Substitutions in a nanobody against bis(5'-nucleosyl)-tetraphosphatase

The target was the symmetrical bis(5'-nucleosyl)-tetraphosphatase of an Oscillospiraceae bacterium.

Target sequence: MCKEITVAALDTLRALVGEKMSEYRFAHTRGVEQAVGELCALYLPEAAPQLRAAALLHDITKEWPREQAAAYIEAHGIALRPDEAASPKIWHGITAPLVIADEFSAFATPTVLSAVRWHTTGRSGMTLTEALLYLADYMEPTRTFADCVALRQAFFEAEPEKMDMAARLRHLWRVLLLSFDDTLAALAAEGAPVCADTLAAREYAAKMISRKEAEV

Starting nanobody, numbered sequentially: QVQLQESGGGLVQAGGSLRLSCAASGSILKRKSVGWYRQAPGKEREFVAGITRRGITVYADSVKGRFTISRDNAKNTVYLQMNSLKPEDTAVYYCAVERPHPGSDDDDDLDAVRYWGQGTQVTVSS

Computed backbone of the complex, before any changes:
């Protein structure tokens, strides 16, 4: 990473993003930016500028019509897997990094692109920055449905700021496992398709918890 | 088509109690997260209490210790027991079936809550 994302760059980005989405979507986007700031303070303070940028950009294509998103994916030569094609709600994780590279290139760092790419589904081997954006998107303060409120309370009421880093990381992966289990249970109850990446992310989170316990 | 019907509202004196019910057609409440919300005149709708698919209950700070949410799967009904009512609890109360979180097929951008009831008025007099 040669270039530093400055406060002034973030202020400019925030104004630009606000012009490209609905008031509802932008309120959520600002909530995610706030949540990644709090999570970075706990886990990875040096990533805060990049993760704030990722938060501001993560939903930049979320409100695109389905047909527009499909055409954009095709124009970039990307072939969707059958499980991805069956799940249009995750397509903004594919289209947003492309838009970032094309139209917001000052912010197109590997960290920003990967965090945005995997923020909806997770993946096997997800990095800490990917995990923090995923969690922020799930539990940011404007989310008021019961599963999100419950997860947010479970995360913060354990007082992660008082944990040492090893315990704090285990707590992160435990909360992520809960989120993946909640998502999978909800999809199963509705008979909805499941993206393979989310199944793999769930297994990865479980492994991260169990490996630490076995090594102690 | 999902239909939710709230009942149990009314006029009650401060310190009193009411039990709201949310009934649904079909089995929609059995395996879904359900929330209670309220809207006072001139204010935005706010979260009151919720019950997750796994039965975990959550409450807004303003109602903790006074309100209890519960679910009866056999009756496909969710209840909100409201005790120690205060005039500031006066509002229209809505139940809602909630949609899954980010990463699901059904992560809808416009509203985390998919199905709203019609609302029931609760008025707490001093």

Nothing was measured in the laboratory; all structures and effects on binding were computed predictions.

Variant 1. Carrying Ser104Tyr/Asp105Ile in CDR3, the binder was predicted to attach more firmly. Ser104 had only grazed the surface, whereas tyrosine lay against target Ile90, Thr120, Thr121, Leu187 and Cys195 and hydrogen-bonded to Thr198. Filling this partly hydrophobic pocket probably outweighed the loss of packing between position 105 and target Leu187. The variant became the template for further substitutions.

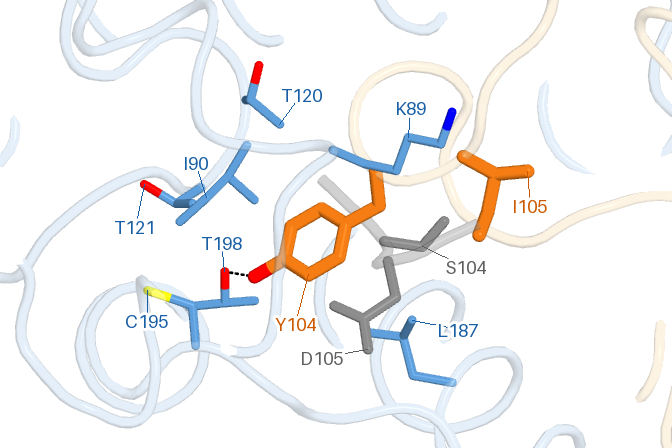
Ser104Tyr/Asp105Ile near target Ile90, Leu187 and Thr198, with old side chains gray, new ones orange and target residues blue. Dashes in these pictures mark polar contacts in a single prediction; some don't hold up in repeat predictions, and the text doesn't count them.

Variant 2. Ser33Arg/Arg53Val, in CDR1 and CDR2, was notable for greatly impairing modelled binding. Arg33 replaced a hydrogen bond to target Asp147 with a salt bridge, but Val53 gave up its predecessor's bridge to that aspartate and contacts with target Asp182, Ala185 and Ala186. The binder shifted, and its framework lost hold of target Thr144. Either substitution could have been responsible, and neither was kept.

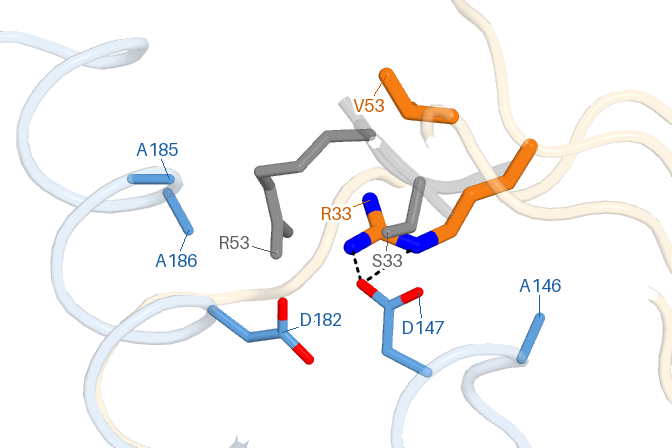
Ser33Arg/Arg53Val with target Asp147, Asp182 and Ala186.

Variant 3. Judged against the template, the Lys32Met/His101Val/Tyr104Leu variant had a looser predicted hold and was discarded. In CDR1, Met32 touched target Glu190 but could not form lysine's salt bridge, while Val101 retained histidine's packing partners. Leu104 gained target Lys89 but no longer reached Ile90, Thr121, Cys195 or Thr198, suggesting that it was too small for the pocket.

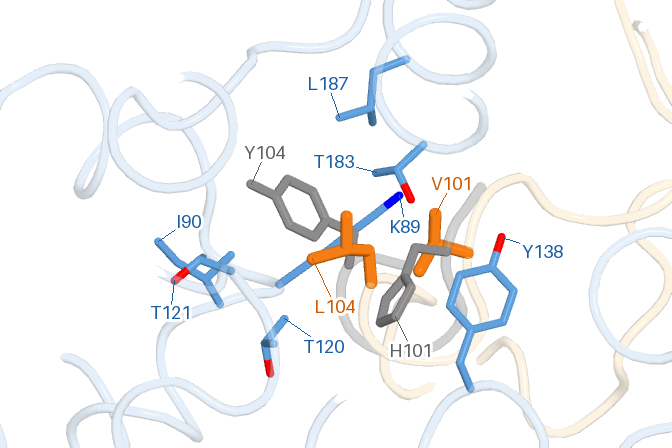
His101Val/Tyr104Leu with target Lys89, Thr120, Tyr138 and Leu187.

Variant 4. Arg99Pro/Pro102His in CDR3 gave a better predicted binder and a new template. Arg99 had scarcely reached target Glu190, whereas Pro99 rested on target Phe145. Position 102 exchanged target Arg143, Phe145 and Cys148 for Tyr134 and Tyr138. Both new rings plausibly suited their aromatic partners, and relocating a proline may have reshaped the loop.

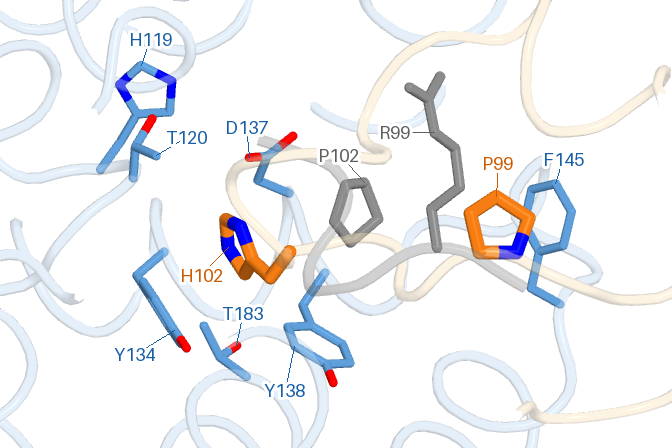
Arg99Pro/Pro102His with target Tyr134, Tyr138 and Phe145.

Variant 5. With His101Tyr/Gly103Pro, the binder was expected to attach more firmly, and both substitutions were carried forward. Neither old residue had engaged the target much in the template. Tyr101 nestled among target Tyr138, Phe145 and Cys148, hydrogen-bonding to Arg143 and, through its own backbone, Asp147. Pro103 met target Thr120, Tyr134, Tyr138 and Thr183. Broader packing and a stiffer CDR3 may both have helped.

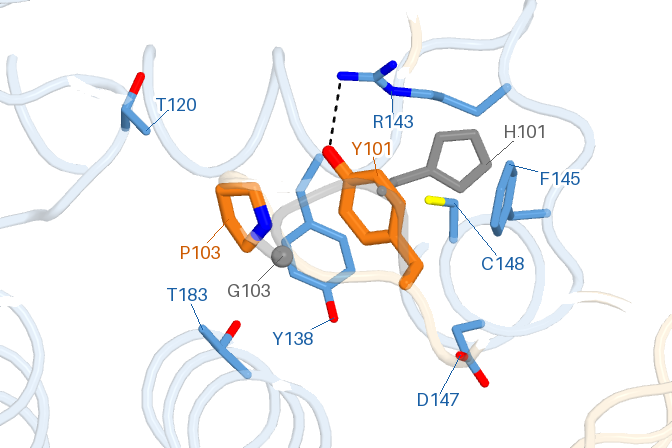
His101Tyr/Gly103Pro with target Tyr138, Arg143, Phe145 and Thr183.

Variant 6. Tyr101Pro/Pro103Lys was instructive because it weakened computed binding. Lys103 formed a salt bridge with target Asp137 and retained most of proline's packing. Pro101, however, lost tyrosine's hydrogen bonds and its contacts with target Tyr138, Arg143 and Phe145. The added charge pair apparently could not compensate, and the template stood.

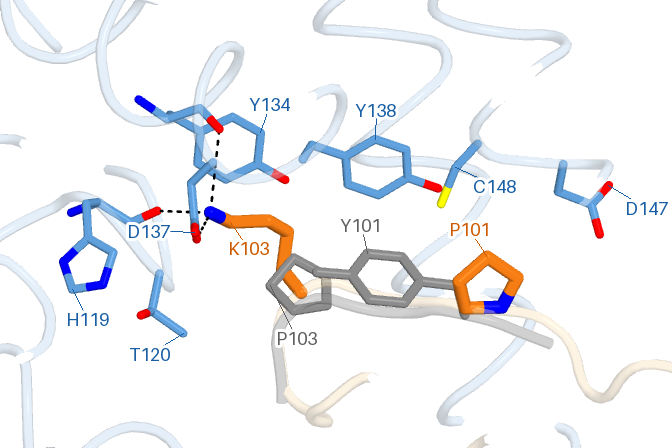
Tyr101Pro/Pro103Lys with target Asp137, Tyr138 and Asp147.

Variant 7. Compared with the template, Tyr104Phe/Asp107Gly had a far looser modelled grip and was dropped. Phe104 stayed in the pocket but, lacking a hydroxyl, lost the hydrogen bonds to target Thr198 and the Cys195 backbone. Further along CDR3, Gly107 surrendered salt bridges to target Arg25, Lys62 and Arg143, and the binder's flanking aspartates lost bridges too. The two sets of polar losses could not be weighed separately.

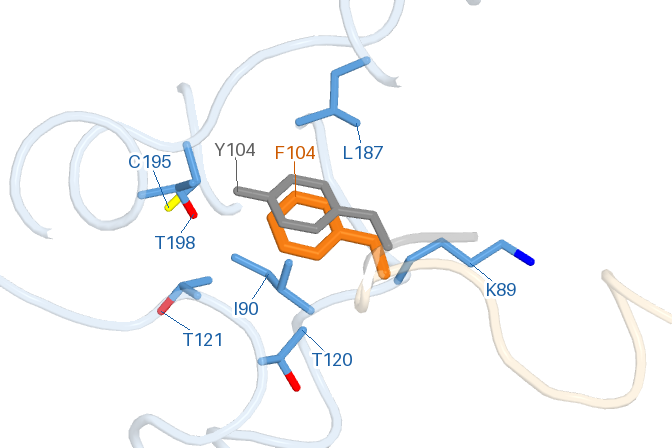
Tyr104Phe with target Ile90, Cys195 and Thr198.

Variant 8. Glu98Gln/Tyr104Trp/Asp106Glu, all in CDR3, yielded a better binder by prediction and became the template. Gln98 preserved glutamate's contacts with target Phe145 and Ala146, while Glu106 exchanged a salt bridge to target Lys89 for a backbone hydrogen bond. Trp104 lacked tyrosine's hydrogen bonds but extended the packing to target Lys89, Thr183 and Thr198. Its larger ring offered a plausible, though not isolated, explanation.

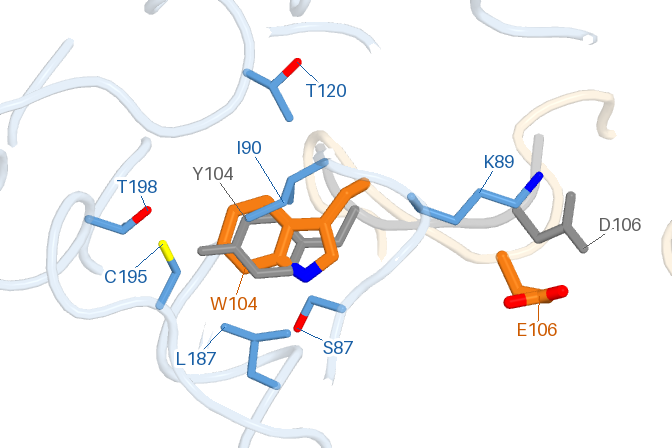
Tyr104Trp/Asp106Glu with target Lys89, Ile90, Leu187 and Thr198.

Variant 9. Bearing Pro100Ser/Val113Ser in CDR3, the binder was predicted to attach much less firmly, so the template was retained. Ser100 kept proline's contact with target Ala186 but lost Glu190, and binder residues 101, 104 and 106 also shed contacts. Position 113 had no lasting target partner before or after. Proline may have braced the loop, although a structural role for valine remained possible.

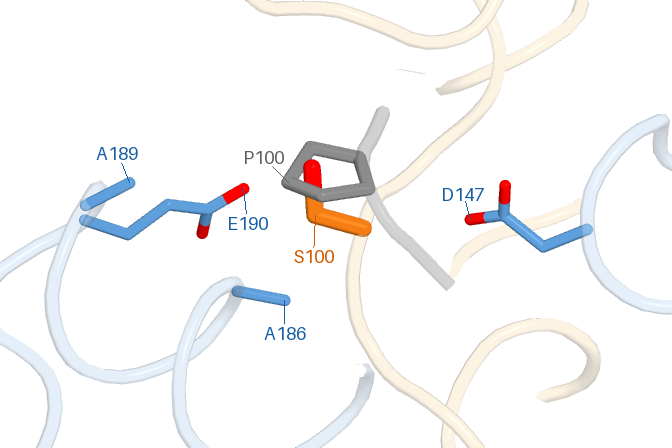
Pro100Ser with target Ala186 and Glu190.

Variant 10. Lys32Asn/Pro100Ser/Trp104Tyr merited attention because it sharply reduced expected binding. Neither residue at position 32 engaged the target steadily. Tyr104 recovered its hydrogen bonds but packed less widely than tryptophan, and Ser100 again lost target Glu190. Another large decline involving Pro100Ser strengthened the suspicion that this proline mattered. The variant was set aside.

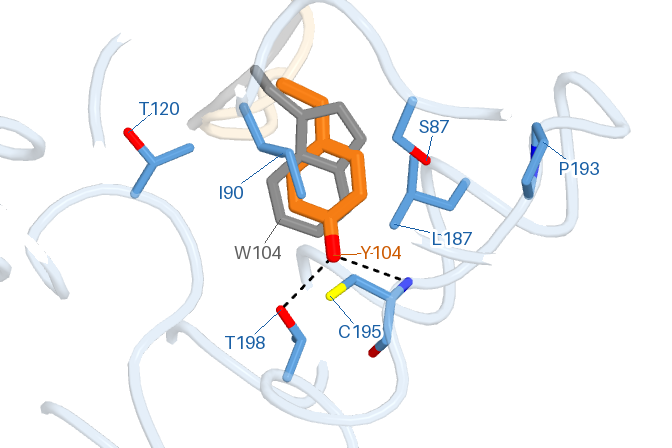
Trp104Tyr with target Ser87, Ile90, Cys195 and Thr198.

Variant 11. Relative to the template, the predicted hold of Trp104Tyr/Val113Ser was looser, and it was not adopted. Tyr104 hydrogen-bonded to target Cys195 and Thr198 but gave up packing against Lys89 and Thr183. Ser113, like valine, made no stable contact. Because this decline was milder than in variant 9, Val113Ser alone seemed unlikely to explain that earlier result.

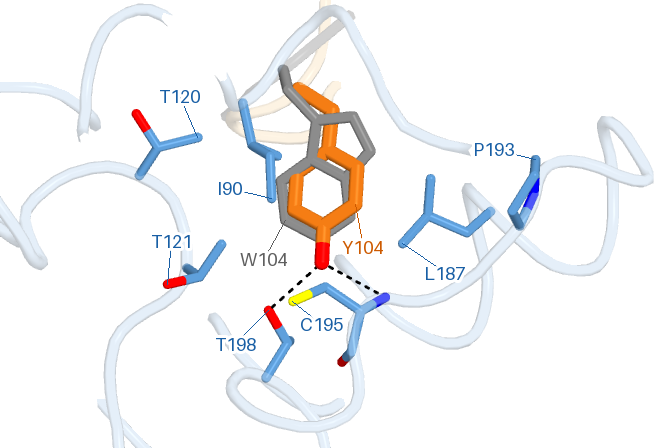
Trp104Tyr with target Thr120, Thr121, Cys195 and Thr198.

Variant 12. Arg31Gly/Trp104Tyr made a worse computed binder, leaving the template unchanged. Position 31 in CDR1 lacked a steady target partner as either arginine or glycine. Tyr104 again traded packing for hydrogen bonds, and binder Glu106 lost its bond to target Lys89. The contacts pointed toward position 104, without excluding an indirect effect of glycine.

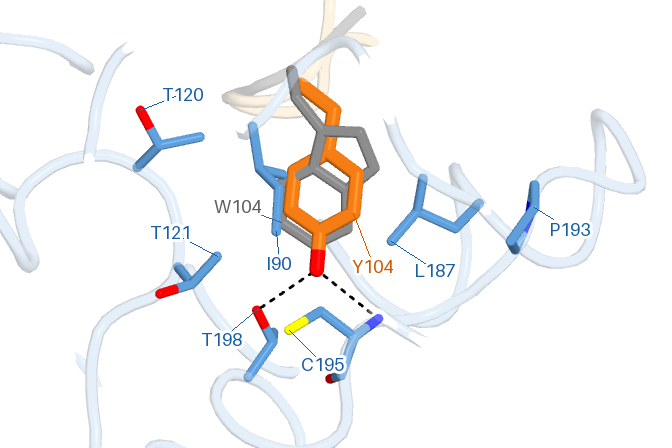
Trp104Tyr with target Ile90, Leu187, Pro193 and Thr198.

Variant 13. Carrying Trp104Tyr/Ala112Lys, the binder was expected to attach less firmly and was rejected. Late in CDR3, neither Ala112 nor Lys112 held the target, while Tyr104 showed the same narrower packing. Every return to tyrosine had now fared worse despite different accompanying substitutions, suggesting that this pocket rewarded ring area more than hydrogen bonding.

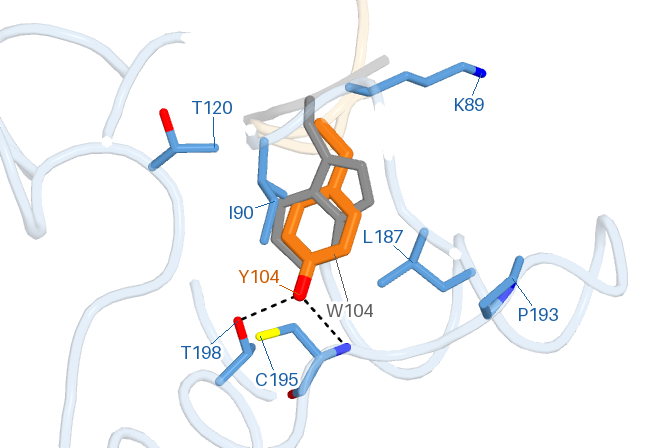
Trp104Tyr with target Lys89, Ile90, Leu187 and Cys195.

Variant 14. Gly50Tyr/Arg54Tyr in CDR2 was of interest because it severely impaired predicted binding. Gly50 had only brushed target Ala146. Tyr50 packed there and bonded to the backbone of target Thr144, but binder framework residues Tyr37 and Phe47 lost that threonine, perhaps crowded out. Tyr54 replaced the salt bridge to target Asp182 with a hydrogen bond and packing. Neither substitution was kept.

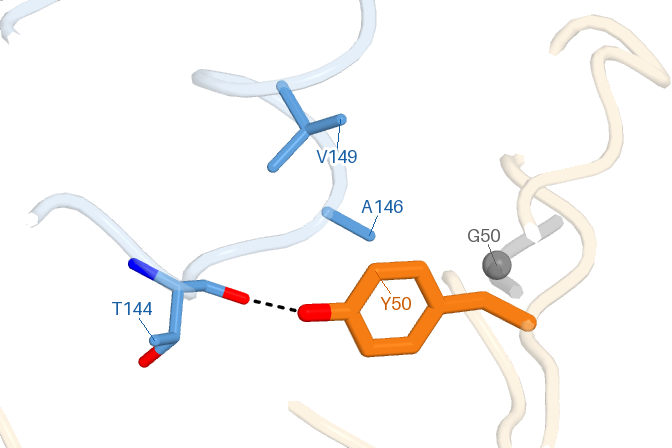
Gly50Tyr with target Thr144, Ala146 and Val149.

The best design overall was variant 8, which built on variants 1, 4 and 5 and was predicted to bind far better than the starting nanobody, with a confidently modelled interface.

Final sequence: QVQLQESGGGLVQAGGSLRLSCAASGSILKRKSVGWYRQAPGKEREFVAGITRRGITVYADSVKGRFTISRDNAKNTVYLQMNSLKPEDTAVYYCAVQPPYHPWIEDDDLDAVRYWGQGTQVTVSS

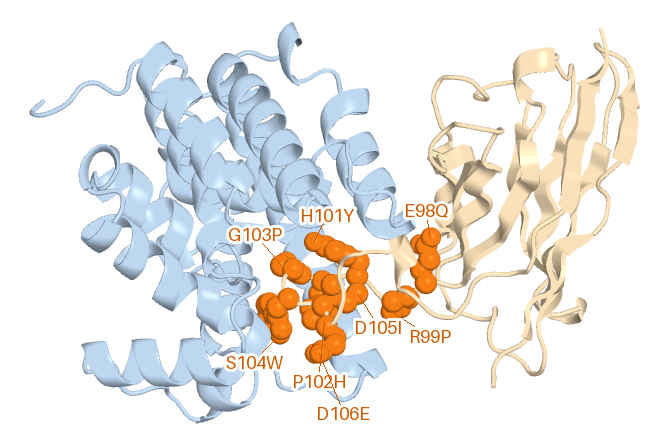
The final complex, with the target pale blue, the binder pale orange and side chains differing from the start as orange spheres.

The predictions favored a CDR3 that combined aromatic rings with prolines. Binder position 104 did best with tryptophan, in the pocket around target Ile90 and Leu187, and position 101 with tyrosine, beside target Tyr138, Arg143 and Phe145. Prolines at 99, 100 and 103 supplied packing and probably rigidity, while His102 lay against the target helix bearing Thr183 and Leu187. An acidic stretch at 106 to 109 complemented the target's basic residues, including Arg25 and Arg143.

Outside CDR3, the favored binder kept a small, polar Ser33 at target Asp147, a positive Arg54 at target Asp182, and aromatic Tyr37 and Phe47 on target Thr144. Although no substitution was tried alone, the predictions argued against shrinking binder residue 101 or 104, replacing Pro100 or Arg53, removing charge from the acidic stretch, and adding bulk at position 33 or 50.